Nanobody design against a Bacillales acyl carrier protein

Target, the acyl carrier protein: MNNQEIYKLLRDKLVELRYLNPDEILNETDNLLDLGLDSMGLITIIIEMEAETGIEVPDSELVLDNFSTISAFQDYFLRND

Starting nanobody (VHH): QVQLQESGGGLVQAGGSLRLSCAGSGRTLSEYDMAWFRQAPGKEREFVSSITWRVGKTVYRDSVKGRFTIARDNAANAVYLQMNSLKPEDTAVYYCAAAEEGSLRLYWGQGTQVTVSS

The target site centres on a largely hydrophobic helical surface formed by Ser39, Met40, Leu42, Ile43, Thr44 and Ile47. Around it lie Leu17, loop residues such as Arg18, Tyr19, Leu62 and Val63, and the acidic Glu16, Asp38, Glu48 and Asp59. The starting nanobody meets it mainly through CDR1, CDR3 and framework residues. Numbering is sequential along each chain and follows no antibody scheme.

All structures and binding outcomes here are computed predictions, not laboratory measurements. Each step makes two replacements in the incumbent, the best nanobody so far.

Step 1. In the nanobody, CDR1 Asp33 rests against target Met40, and CDR3 Leu104 against target Leu42, Ile43, Leu62 and Val63. What do Asp33→Trp and Leu104→Trp do? Result: The variant is predicted to bind much more weakly, and it cannot be placed reliably on the target. One or both indole rings may be too bulky for the space.

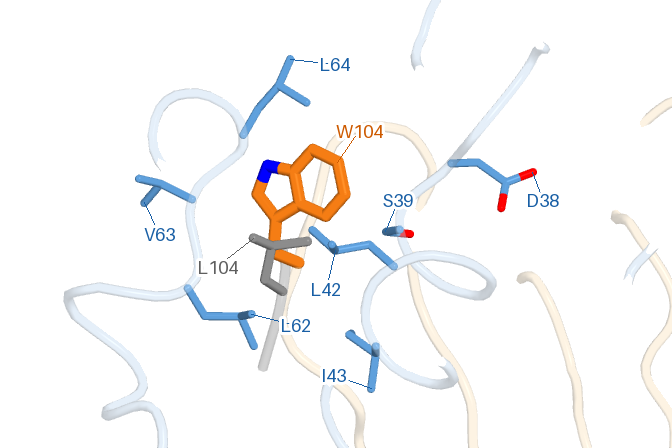
Leu104→Trp, with the old side chain in gray, the new one in orange, and target residues including Leu42, Ile43, Leu62 and Val63 in blue. Here and below, any dashes link polar atoms that lie close in one sampled model; the text follows the consensus of the predictions, so the two can differ.

Step 2. What if the same positions, facing target Met40 and the Leu42/Leu62 patch, take the small polar replacements Asp33→Ser and Leu104→Thr? Result: This pair is computed to be unfavorable, and its binding geometry is uncertain. Threonine plausibly covers the hydrophobic patch less well than leucine, though Ser33 may contribute.

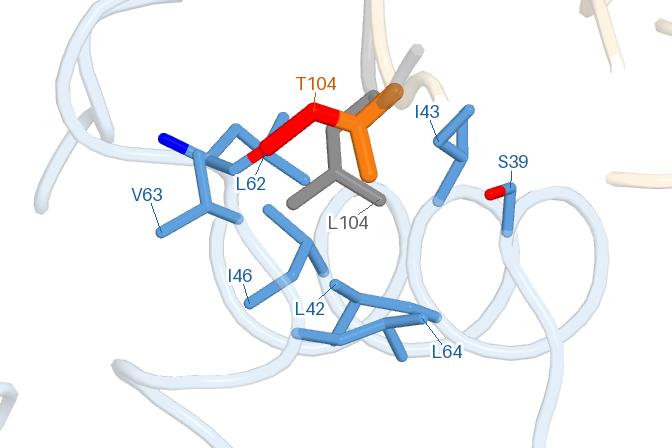
Leu104→Thr beside target Leu42, Ile43, Leu62 and Val63.

Step 3. CDR1 Asp33 and Ala35 both lie against target Met40. How does the design fare with Asp33→Met and Ala35→Val? Result: It is predicted to bind far more weakly, with no dependable model of the complex. Both replacements add hydrophobicity, but the extra volume may crowd Met40.

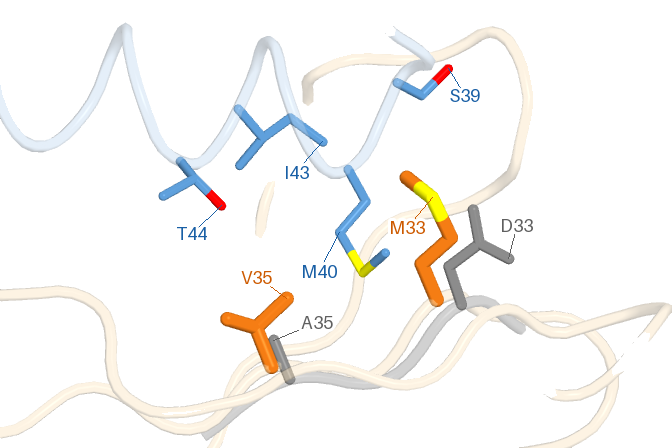
Asp33→Met and Ala35→Val with target Ser39, Met40, Ile43 and Thr44.

Step 4. Ala35 contacts target Met40, while CDR3 Ser103 only grazes target Ser39 and Ile43. What follows from Ala35→Arg and Ser103→Ala? Result: The change is computed to be strongly unfavorable, leaving the docking unresolved. A long, charged side chain beside Met40 seems the likelier cause.

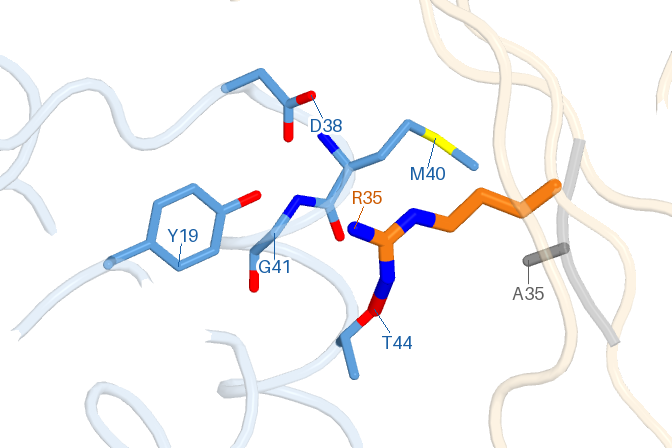
Ala35→Arg near target Tyr19, Asp38, Met40 and Thr44.

Step 5. CDR2 Thr52 brushes target Asp38, as Ser103 does target Ser39 and Ile43. What is the effect of Thr52→Asn and Ser103→Gly? Result: Predicted binding is about the same, so the starting design remains the incumbent. Asn52 hydrogen-bonds to Asp38, and Gly103 stays marginal. The new bond may be offset because nanobody Asp33 now sits near the like-charged Asp38 and nanobody Arg105 loses its salt bridge to target Asp59.

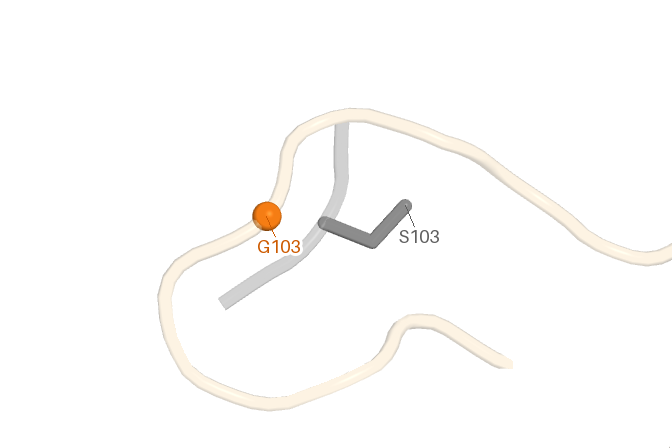
Ser103→Gly, with no target residue near enough to be drawn.

Step 6. Leu104 covers the target's Leu42/Leu62 patch, and CDR3 Leu106 meets target Met40, Ile43 and Ile47. What happens with Leu104→Ser and Leu106→Arg? Result: The nanobody is predicted to bind much more weakly and finds no trustworthy placement. Polar and charged side chains probably cannot stand in for leucines on this oily surface.

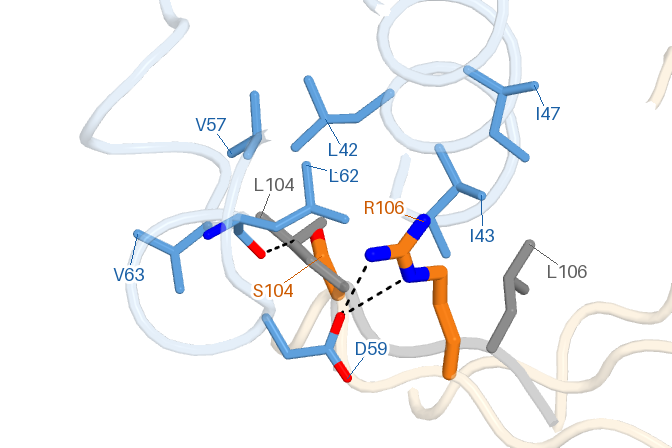
Leu104→Ser and Leu106→Arg with target Leu42, Ile43, Ile47 and Leu62.

Step 7. CDR2 Lys57 scarcely reaches target Tyr19, Gly36 and Asp38, and CDR3 Ala99 lightly touches target Met40 and Ile43. What do Lys57→Arg and Ala99→Gln bring? Result: The variant is predicted to bind more tightly and becomes the incumbent. Arg57 lies against Tyr19 and hydrogen-bonds to the Gly36 backbone, while Gln99 contacts target Ser39 and Met40 and hydrogen-bonds to their backbone. At target Glu16, the salt bridge from nanobody Arg61 gives way to a backbone hydrogen bond with the like-charged nanobody Asp62, and Leu104 slips off target Ile43. Longer hydrogen-bonding side chains appear to close gaps, although neither can be credited alone.

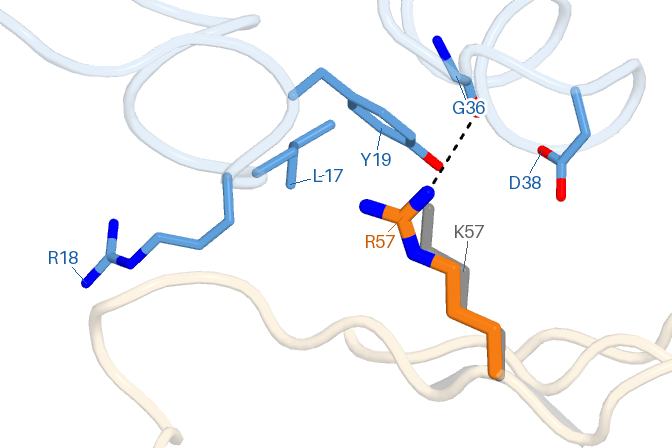
Lys57→Arg among target Arg18, Tyr19, Gly36 and Asp38.

Step 8. Ser103 now skims only target Ser39, and CDR3 Arg105 forms a salt bridge with target Asp59. How do Ser103→Arg and Arg105→Leu compare? Result: The pair is computed to be roughly neutral and is not kept. Arg103 just reaches Ser39, Leu105 grazes target Asp59 and Leu62, and nanobody Gln99 gains a hydrogen bond to Ser39. The salt bridge seems dispensable.

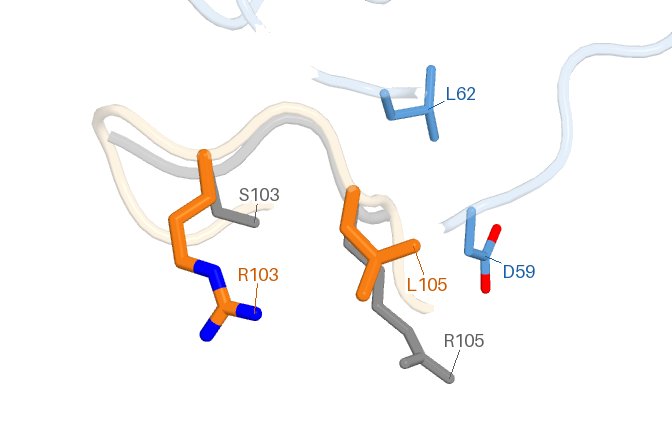
Arg105→Leu and Ser103→Arg with target Asp59 and Leu62.

Step 9. Leu104 sits against target Ser39, Leu42, Leu62 and Val63, and Arg105 pairs with target Asp59. What comes of Leu104→Trp and Arg105→Lys? Result: Far weaker binding is predicted, without a reliable complex. Lysine keeps the positive charge, so suspicion falls mainly on the bulk of tryptophan.

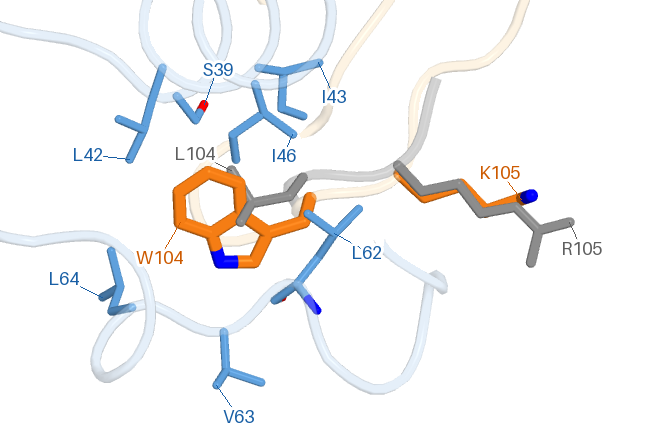
Leu104→Trp and Arg105→Lys beside target Ser39, Leu42, Leu62 and Val63.

Step 10. Arg57 engages target Tyr19 and Gly36, while Leu106 touches target Met40 and Ile43. What do Arg57→Glu and Leu106→Trp do? Result: Together they are computed to be highly unfavorable, and the contacts cannot be assigned. Glutamate cannot donate arginine's hydrogen bond and may be repelled by target Asp38, while tryptophan may crowd the helix.

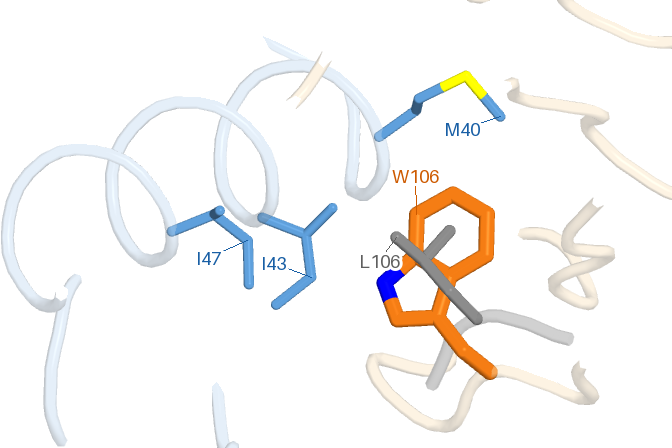
Leu106→Trp with target Met40, Ile43 and Ile47.

Step 11. Thr52 is at the fringe of target Asp38, and Arg57 spans target Tyr19 and Gly36. How does the design respond to Thr52→Ser and Arg57→Phe? Result: It is predicted to bind more weakly. Neither new residue holds a lasting contact. Nanobody Asp33 and Val59 also lose their packing against target Met40 and Leu17, respectively, and framework Phe47 loses its backbone hydrogen bond to target Glu48. Arginine's hydrogen bond may help seat the wider interface.

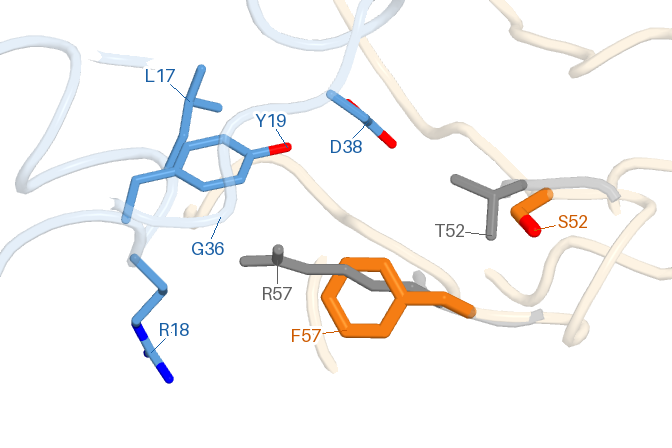
Arg57→Phe and Thr52→Ser near target Tyr19, Gly36 and Asp38.

Step 12. Ala35 adjoins target Met40, and Leu104 occupies the target's Leu42/Leu62 patch. What about Ala35→Gln with Leu104→His? Result: The combination is computed to be very unfavorable, with no credible docking. Both put polar groups against hydrophobic surfaces, and either could be responsible.

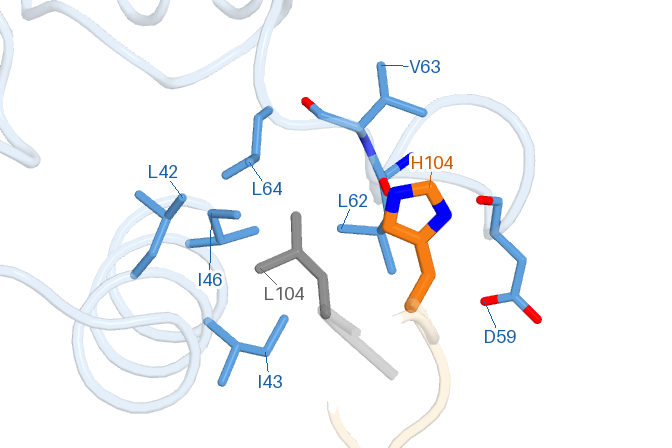
Leu104→His, overlaid on the incumbent's pose, with target Leu42, Ile43, Leu62 and Val63.

Step 13. CDR2 Val59 leans on target Leu17, and Leu104 on target Ser39, Leu42, Leu62 and Val63. What is the effect of Val59→Ile and Leu104→Phe? Result: The variant is predicted to bind much more weakly, and its orientation is uncertain. Both positions stay hydrophobic, which points to size or shape as the problem.

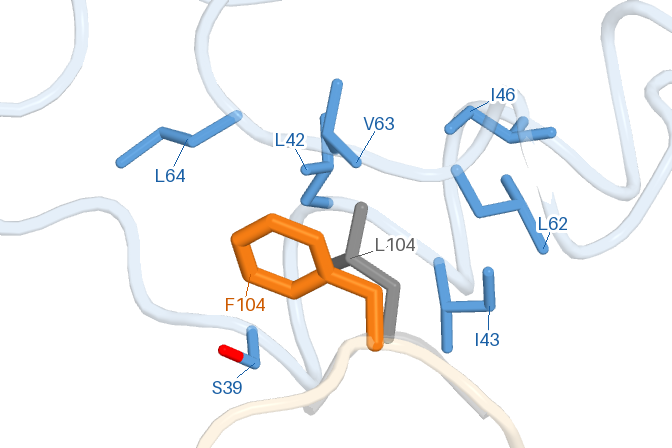
Leu104→Phe beside target Ser39, Leu42, Leu62 and Val63.

Step 14. CDR2 Val55 has no consistent target contact, and Arg105 bridges to target Asp59. What follows from Val55→Asp and Arg105→Pro? Result: This design is predicted to bind more tightly and takes over as the incumbent. Pro105 nestles against target Asp59 and Leu62, while Asp55 makes no lasting contact. Proline may add a close fit and stiffen CDR3 between its leucines, though a contribution from Asp55 cannot be excluded.

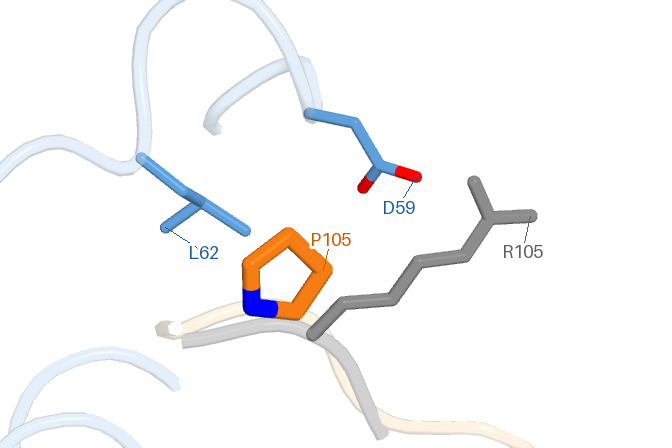
Arg105→Pro with target Asp59 and Leu62.

Step 15. Asp33 touches target Met40 and lies near the like-charged target Asp38, which Thr52 brushes. What happens with Asp33→Leu and Thr52→Asn? Result: The pair is computed to be unfavorable. Leu33 still meets Met40, Asn52 only grazes Asp38, and Gln99 gains a hydrogen bond to target Ser39. However, nanobody Ser50 loses its packing against Met40, and Arg57 against target Tyr19. Disturbed CDR2 packing may outweigh any relief of charge repulsion.

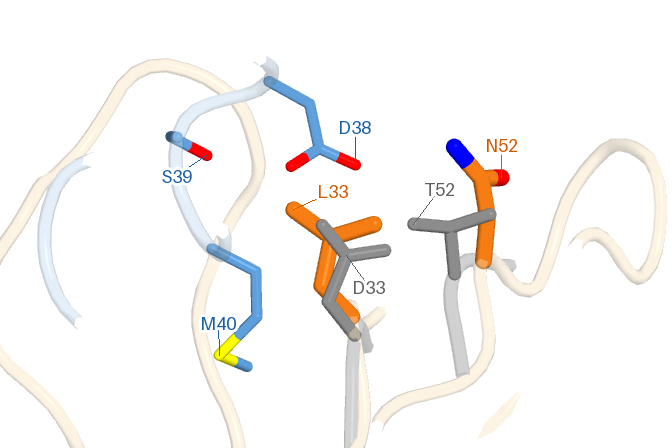
Asp33→Leu and Thr52→Asn near target Asp38, Ser39 and Met40.

Step 16. Asp33 lies by target Asp38 and Met40, and Leu104 now contacts target Ser39, Leu42, Leu62, Val63 and Leu64. How do Asp33→Leu and Leu104→Ile fare? Result: Much weaker binding is predicted, with no dependable placement. The loss exceeds that of step 15, which shares Leu33, suggesting that even a shift in side-chain branching matters at position 104.

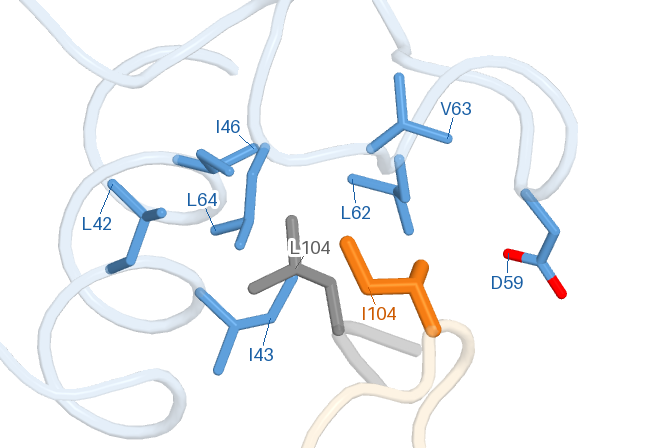
Leu104→Ile, overlaid on the incumbent's pose, with target Leu42, Leu62, Val63 and Leu64.

The best design overall comes from step 14. It carries Val55→Asp, Lys57→Arg, Ala99→Gln and Arg105→Pro, has a confidently modelled interface, and is predicted to bind much more tightly than the starting nanobody.

Final sequence: QVQLQESGGGLVQAGGSLRLSCAGSGRTLSEYDMAWFRQAPGKEREFVSSITWRDGRTVYRDSVKGRFTIARDNAANAVYLQMNSLKPEDTAVYYCAAQEEGSLPLYWGQGTQVTVSS

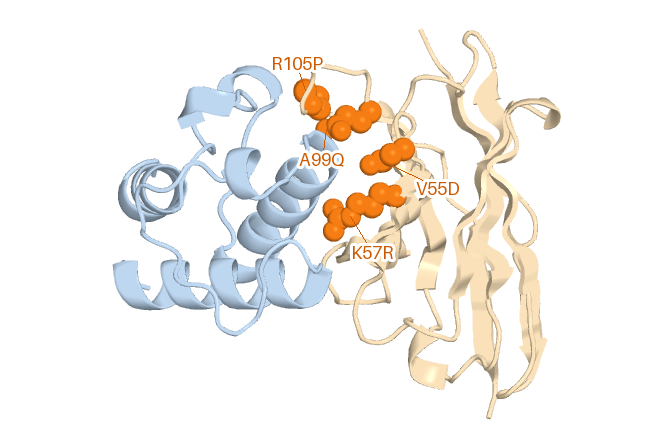
The whole final complex, with the target in pale blue, the nanobody in pale orange and the side chains that differ from the start as orange spheres.

What does this target want from a binder? The predictions favor a closely fitted hydrophobic core: Leu104 on the target's Leu42/Leu62 patch, Leu106 on target Met40 and Ile43, and compact Asp33, Ala35 and Ser50 around Met40. The framework aromatics, never varied here, extend this core, with Phe37 and Trp108 on target Ile47 and Phe47 on target Leu17 and Thr44.

Around the core, the predictions favor long side chains that hydrogen-bond to the target backbone. Gln99 does so at target Ser39 and Met40, and Arg57 rests on target Tyr19 while bonding, in the final model, to target Arg18 instead of Gly36. Proline suits position 105, where a salt bridge appears unnecessary.

The predictions argue against enlarging Ala35 or replacing Asp33, Arg57, Leu104 or Leu106 with the alternatives tried, hydrophobic ones included. Because replacements always come in pairs, each of these single-position preferences remains an inference.